The target is RNA polymerase subunit sigma-70 from Bacteroidota.

Target sequence: MYAMTKEEKQKRFTLFLKEHQGIIRKLCRGYSNNVEDFEDNVQEVHYQLWKSIDRFEERSSAGTWVYRLTLNVCLYNLSKRKKRVDYPMEGKVVTELADAKHEFFREDGPVRILYDSIALLKPIERTIIMLYLEKKEHAVIAEVVGLSVSNVGVKVNRIKKKLKEIVNERLAGNVE

Starting minibinder sequence: SKSPDEIRADEIIYRVEELFRIKKERGGPATPEEREEFRRLKREFDAINARSGGKYSDKQALMFLIEDEFQ

Co-folded model of the target and the binder:
Amino acid sequence: MYAMTKEEKQKRFTLFLKEHQGIIRKLCRGYSNNVEDFEDNVQEVHYQLWKSIDRFEERSSAGTWVYRLTLNVCLYNLSKRKKRVDYPMEGKVVTELADAKHEFFREDGPVRILYDSIALLKPIERTIIMLYLEKKEHAVIAEVVGLSVSNVGVKVNRIKKKLKEIVNERLAGNVE
Amino acid sequence: SKSPDEIRADEIIYRVEELFRIKKERGGPATPEEREEFRRLKREFDAINARSGGKYSDKQALMFLIEDEFQ
């Protein structure tokens, strides 16, 4: 009913992005196969935020709302890209992520191995660990993914162990 | 060309990964010296990331993943 003026909406949007852009880009990196997909995901999230920000007047956490919106965009687009590029998802997808124009994709090495390893997880596991690595409480993660807090705790521990093993093995192979 | 903060952030990440590999190769818990070094590196990295407005948050994720190895 009470829509903001264009100037008020733009000011609020800018301020909101300043606060949340880090997590938006981090989540989009985890779900993007290359720089083009990454930029498309980020731009789509920005668009959806713009469309929805004057309706966000709830008592719930802005952070939870941003996470859900970003994940919805990224998971939808991941589903579309999987249909399009199903056969070359292996090494070619990983290689395309290395051709980054942004600082997030500037280097090879341990961080790249981490995100490559995250990309091998099932979608729900990927969401859980990405939120955990953003230091979100298990209760927040549980709300986002629709699981119990106890179940999230079990899954986080399992996923952390799996990722540490993968990272250690791939780094050992690189050194030797 | 990379800024000094970016260069240092990368150095910290490579050193933290090296500590993780050394610990895994040896087996067993981190030594007191390794725990202290990890704590110092983490404090420095977190400061670099904070003053950049979260520019290196993807790299911070690696440190957070392995930090319980050095508790």
């Amino acid at each position: 009913m009470y829509a903001m003026t264009k100037e008020e909406k733009q000011k609020r949007f800018t301020l909101f992005l300043k606060e949340h852009q880090g997590i938006i880009r981090k989540l989009c990196r985890g779900y993007s196969n290359n720089v083009e997909d990454f930029e498309d995901n980020v731009q789509e999230v920005h668009y959806q935020l713009w469309k929805s920000i004057d309706r966000f007047e709830e008592r719930s956490s802005a952070g939870t709302w941003v996470y859900r919106l970003t994940l919805n965009v990224c998971l939808y687009n991941l589903s579309k890209r999987k249909k399009r590029v199903d056969y070359p998802m292996e090494g070619k997808v990983v290689t395309e992520l290395a051709d980054a124009k942004h600082e997030f994709f500037r280097e090879d090495g341990p961080v790249r191995i981490l995100y490559d390893s995250i990309a091998l997880l099932k979608p729900i596991e990927r969401t859980i660990i990405m939120l955990y690595l953003e230091k979100k409480e298990h209760a927040v993660i549980a709300e986002v993914v629709g699981l119990s807090v106890s179940n999230v705790g079990v899954k986080v521990n399992r996923i952390k162990k799996k990722l540490k093993e993968i990272v250690n093995e791939r780094l050992a192979g690189n050194v030797e | 060309s990379k800024s000094p903060d970016e260069i240092r952030a990368d150095e910290i990440i490579y050193r933290v990964e090296e500590l993780f590999r050394i610990k895994k190769e040896r087996g067993g818990p981190a030594t007191p010296e390794e725990r202290e070094e990890f704590r110092r590196l983490k404090r420095e990295f977190d400061a670099i990331n904070a003053r950049s407005g979260g520019k290196y948050s993807d790299k911070q994720a690696l440190m957070f993943l392995i930090e319980d190895e050095f508790q």

No experiment stands behind these structures or binding outcomes; all are predictions.

The first trial is E6D, in the binder's first helix, where Glu6 forms a salt bridge with target Arg106. What E6D produces in the prediction is essentially unaltered binding, and the starting design remains the current lead. The shorter Asp6 makes no lasting contact, so the bridge is probably worth little.

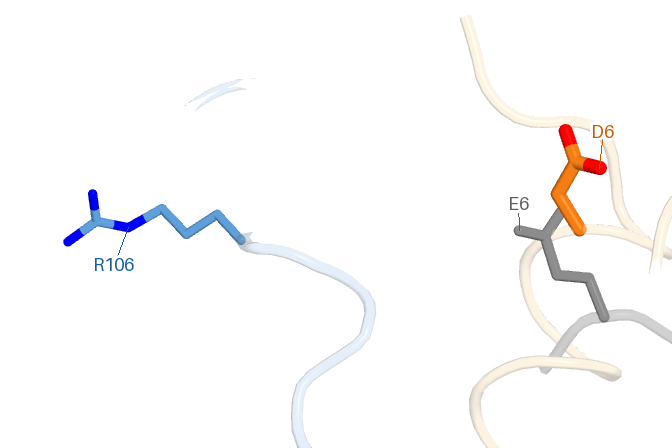
E6D beside target Arg106, with the old side chain in gray, the new one in orange and target residues in blue. In every panel, a dashed line is a polar contact in that particular model; some don't hold up in repeat predictions, and the text doesn't count them.

Further along that helix, F20Q replaces a ring that rests against target Lys164 and Asn168. The variant is predicted to behave as a severely compromised binder. It cannot be placed reliably on the target, which suggests that a polar amide is no substitute for the broad, nonpolar face of Phe20.

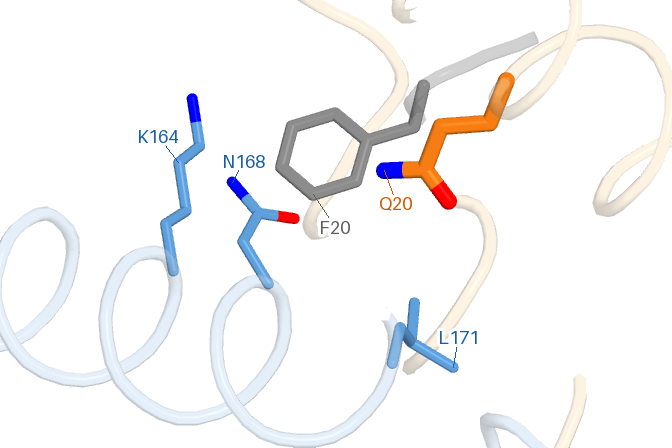
F20Q with target Lys164, Asn168 and Leu171.

In the binder's third helix, L65K changes a leucine lying against target Lys160, Leu163 and Lys164. The computed effect on binding is a large reduction. No convincing arrangement emerges. Leucine can pack along the hydrocarbon stems of those lysines, whereas another lysine presumably brings repulsion and a charge that is costly to bury.

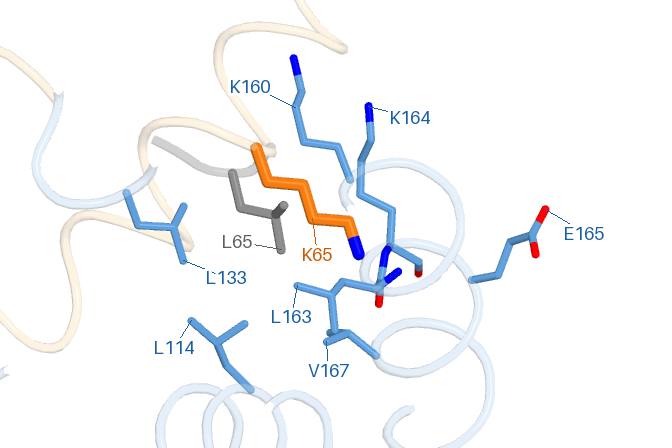
L65K laid onto the earlier design's pose, with target residues including Lys160, Leu163 and Lys164.

Next door, F64W enlarges a ring that touches target Tyr132, Leu133 and Lys135. It appears to have little effect on predicted binding and is not kept. Trp64 retains those partners and adds target Lys160 as the binder shifts, so there seems to be room for a larger aromatic, though no reward.

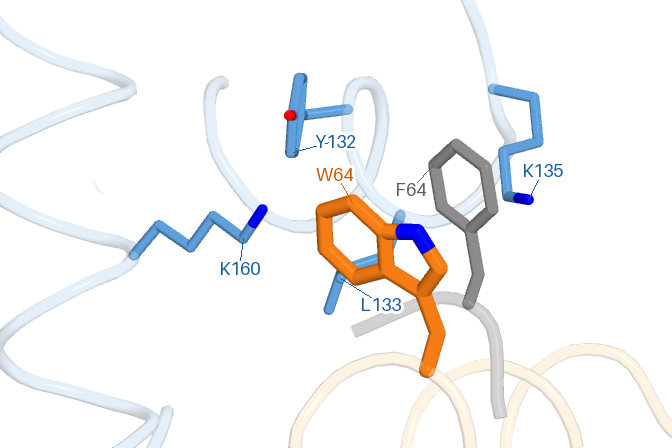
F64W with target Tyr132, Leu133, Lys135 and Lys160.

Back in the first helix, I13M alters a residue that sits on target Pro110. Owing to this edit, the modelled complex strengthens, and the variant becomes the current lead. Met13 still sits on Pro110, while binder Phe20 gains target Ala172, and binder Asp58 loses its bridge to target Arg29 but gains contact with Val111 and a hydrogen bond to Tyr115. The flexible, unbranched methionine may let both helices settle better.

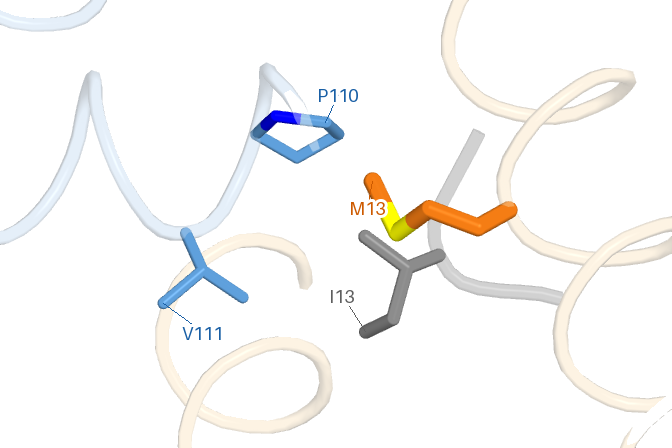
I13M with target Pro110 and Val111.

L65I moves the branch point of binder Leu65, which in the current lead touches target Leu133 and Leu163. What this produces is much weaker predicted binding. The binder shifts, and Ile65 meets target Leu114, Leu133 and Lys164 but misses Leu163. Taken with the lysine result, this suggests that the site needs leucine's shape as well as its hydrophobicity.

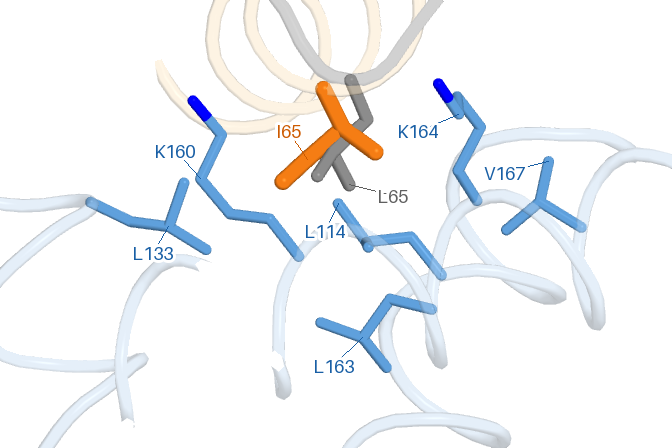
L65I among target residues including Leu114, Leu133, Leu163 and Lys164.

F64K puts a charged chain in place of the binder ring now resting on target Tyr132 and Leu133. In the calculation, this variant behaves as a far poorer binder than the current lead. It finds no dependable placement, plausibly because aromatic packing is lost and a positive charge arrives near target Lys135.

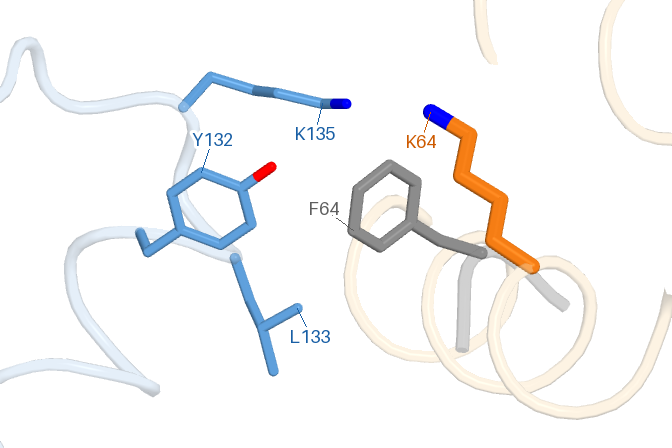
F64K with target Tyr132, Leu133 and Lys135.

A61V enlarges binder Ala61, a third-helix residue touching target Leu133. Judged against the current lead, its predicted effect is a steep drop in binding. Val61 still touches Leu133, but binder Phe20 loses target Ala172 and binder Asp58 loses target Val111. The extra bulk may wedge the surfaces apart.

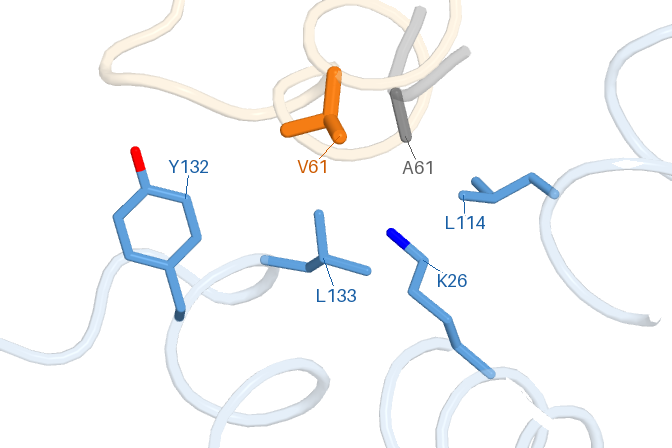
A61V with target Lys26, Leu114, Tyr132 and Leu133.

One helical turn earlier comes D58W. Binder Asp58 pairs with target Lys26, lies against Val111, Leu114 and Tyr115, and hydrogen bonds to that tyrosine. The edit appears to impair predicted binding severely. The binder moves, and Trp58 reaches target Ile118, Met130, Leu133 and Glu134, hydrogen bonding to the last. This wider footprint apparently cannot make up for losing the Tyr115 bond, the Val111 contact and the salt bridge.

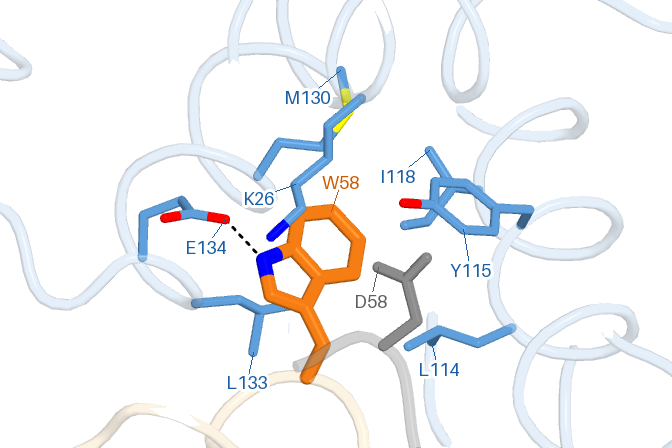
D58W with target residues including Lys26, Tyr115, Met130 and Glu134.

L62Y changes a third-helix leucine nestled among target Pro110, Leu114 and Val167. Owing to L62Y, the complex is expected to weaken. Tyr62 keeps only Pro110, and binder Ala61 comes off target Leu133. A rigid ring with a polar tip probably fits this nonpolar patch less well.

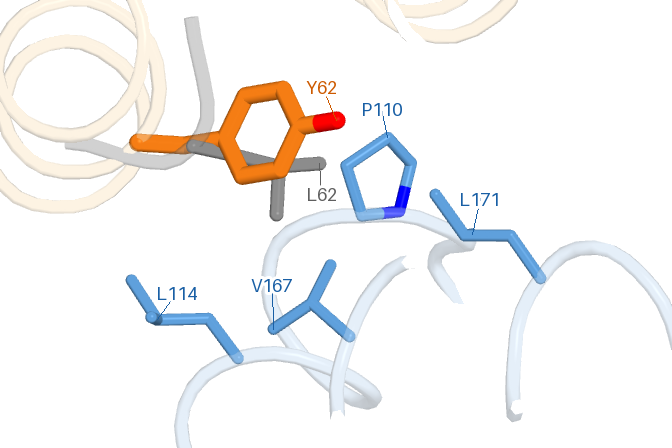
L62Y with target Pro110, Leu114, Val167 and Leu171.

In the first helix, D10E lengthens binder Asp10, which sits near another negative charge, target Asp108. What it produces is far weaker computed binding. Glu10 has no stable partner, while binder Phe20 loses target Ala172 and binder Leu65 trades target Leu133 for Lys160. Separating like charges ought to help, so the local contacts do not explain this result.

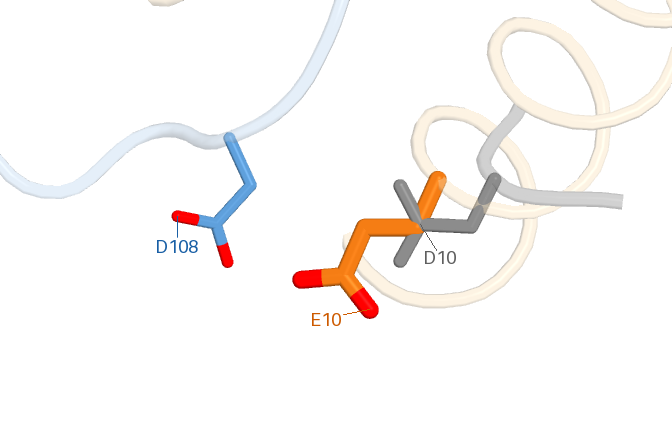
D10E beside target Asp108.

E69D shortens binder Glu69, which only grazes target Asn168 from the end of the third helix. The variant is modelled as a badly compromised binder. Asp69 forms a salt bridge with target Lys164, but the binder shifts, separating its Phe20 from target Ala172 and its Lys59 from target Asp108. The new bridge may come at the expense of the overall fit.

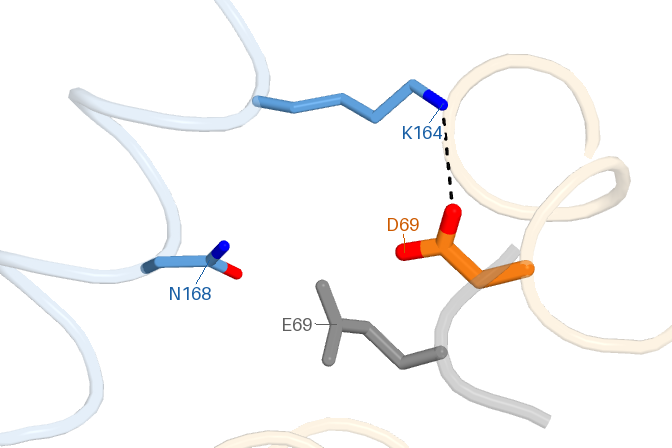
E69D with target Lys164 and Asn168.

D58E adds a methylene to the binder aspartate that contacts target Lys26, Val111, Leu114 and Tyr115. Its predicted effect on binding is an improvement, and the current lead now carries both I13M and D58E. Glu58 gives up the Lys26 bridge but keeps the packing and the Tyr115 hydrogen bond. Its longer chain may make those contacts with less strain, though no new partner accounts for the gain.

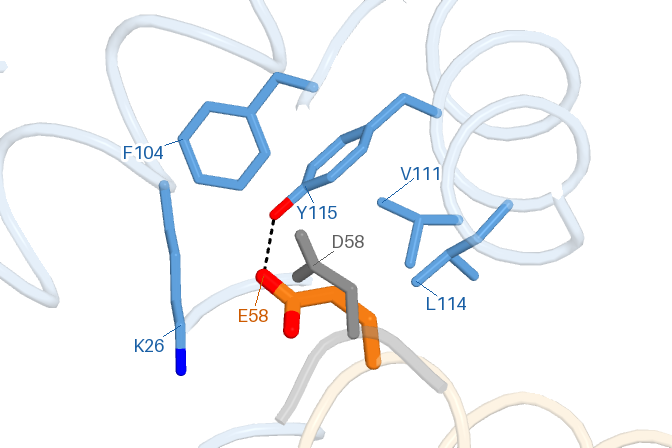
D58E with target Lys26, Phe104, Val111, Leu114 and Tyr115.

E69D is then tried on this new background, where binder Glu69 still just brushes target Asn168. It again appears to impair predicted binding greatly. Asp69 bridges to target Lys164, while binder Met13, Phe20 and Glu58 lose target Pro110, Ala172 and Val111, respectively. The repeat supports the idea that this bridge is bought with packing elsewhere.

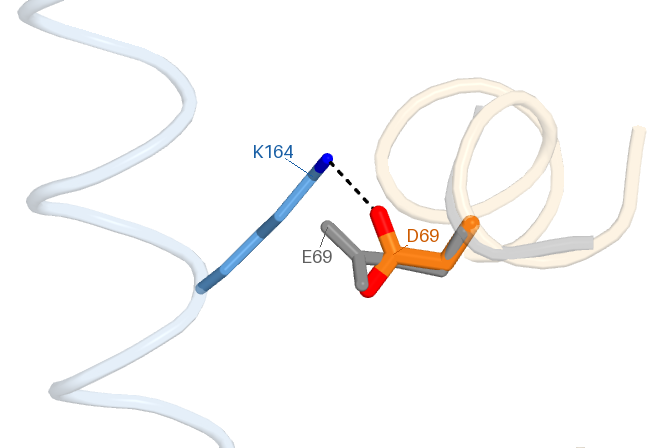
E69D beside target Lys164, with the old binder laid onto the new pose.

A61L places a larger side chain where the methyl of binder Ala61 meets target Leu133. Owing to this edit, the computed complex weakens drastically. No reliable binding mode is found. As with valine, the simplest reading is a lack of room.

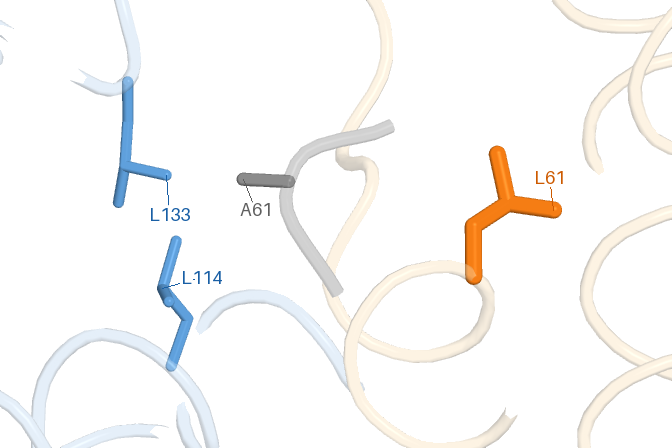
A61L laid onto the earlier design's pose, with target Leu114 and Leu133.

E58F replaces the binder glutamate that lies along target Val111, Leu114 and Tyr115 and hydrogen bonds to the tyrosine. What the prediction gives is much weaker binding. Phe58 reaches target Lys26, Met130 and Glu134, but loses Val111 and the hydrogen bond. Tryptophan lost the same interactions, which suggests that they matter more than added nonpolar surface.

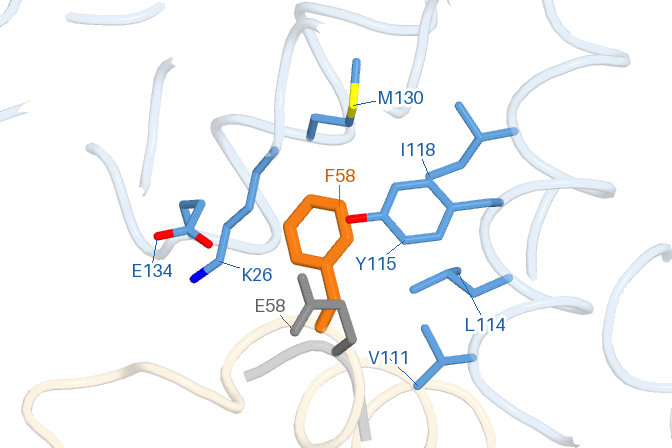
E58F with target residues including Val111, Tyr115, Met130 and Glu134.

F64A removes the ring of binder Phe64, which in the current lead touches target Tyr132, Leu133 and Lys160. The variant is expected to behave as a much poorer binder. Ala64 makes no persistent contact, and a new hydrogen bond from binder Arg21 to the backbone of target Leu171 evidently does not compensate. A methyl seems too short to reach this surface.

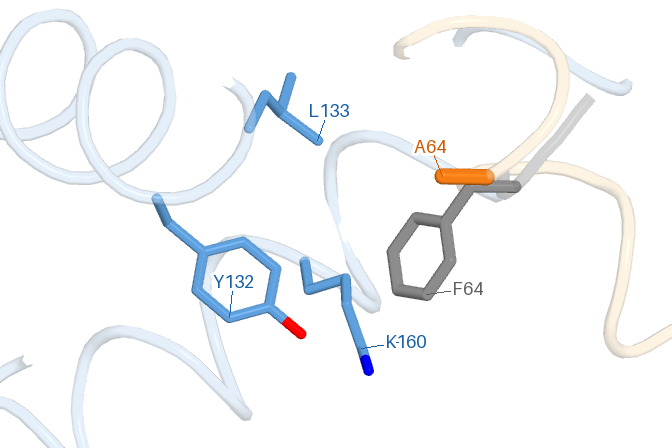
F64A with target Tyr132, Leu133 and Lys160.

R21M removes the charge from binder Arg21, a first-helix residue leaning on target Val175. It appears to leave predicted binding about the same and is not carried forward. Met21 leans on Val175 too, so this contact probably needs only a long chain with some nonpolar surface.

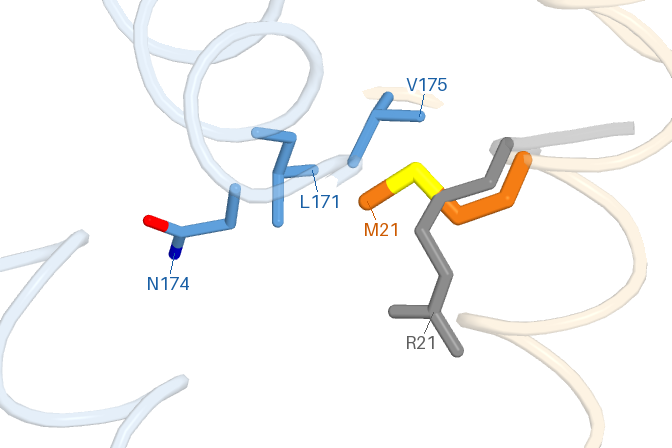
R21M with target Leu171, Asn174 and Val175.

The best design overall carries I13M and D58E. It is predicted to bind far better than the start, through a confidently modelled interface.

Final sequence: SKSPDEIRADEIMYRVEELFRIKKERGGPATPEEREEFRRLKREFDAINARSGGKYSEKQALMFLIEDEFQ

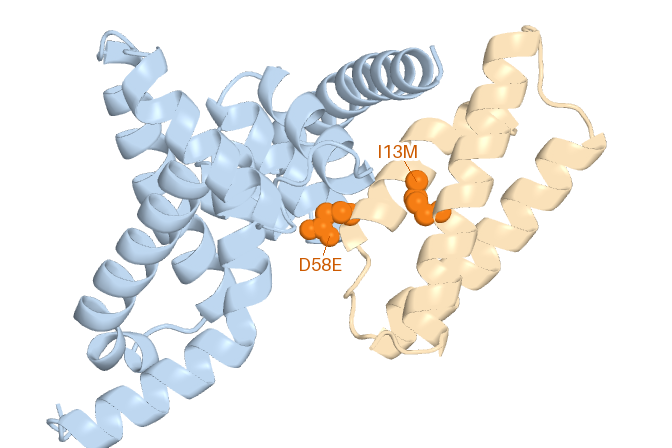
The whole final complex, with the target in pale blue, the binder in pale orange and the side chains changed by I13M and D58E as orange spheres.

The predictions favor a binder whose third helix fits closely against a largely nonpolar stretch of the target. Binder position 58 does best with glutamate, which packs against target Val111 and Leu114 and hydrogen bonds to Tyr115. Position 61 should stay as small as alanine opposite target Leu133. Leucine suits position 62, against target Pro110, Leu114 and Val167, and position 65, against target Leu163, Lys164 and Val167. Position 64 wants an aromatic ring over target Tyr132 and Leu133. On the binder's first helix, the predictions favor methionine at 13, on target Pro110, and phenylalanine at 20, against target Asn168, Leu171 and Ala172, while positions 6 and 21 tolerate the edits tried.

In the binder, they argue against glutamine at 20, aromatics at 58 or 62, extra bulk at 61, lysine at 64 or 65, and loss of the ring at 64. Even the conservative edits L65I, D10E and E69D carry large predicted costs, and an extra salt bridge or a wider footprint is not favored when it disturbs the packing already in place.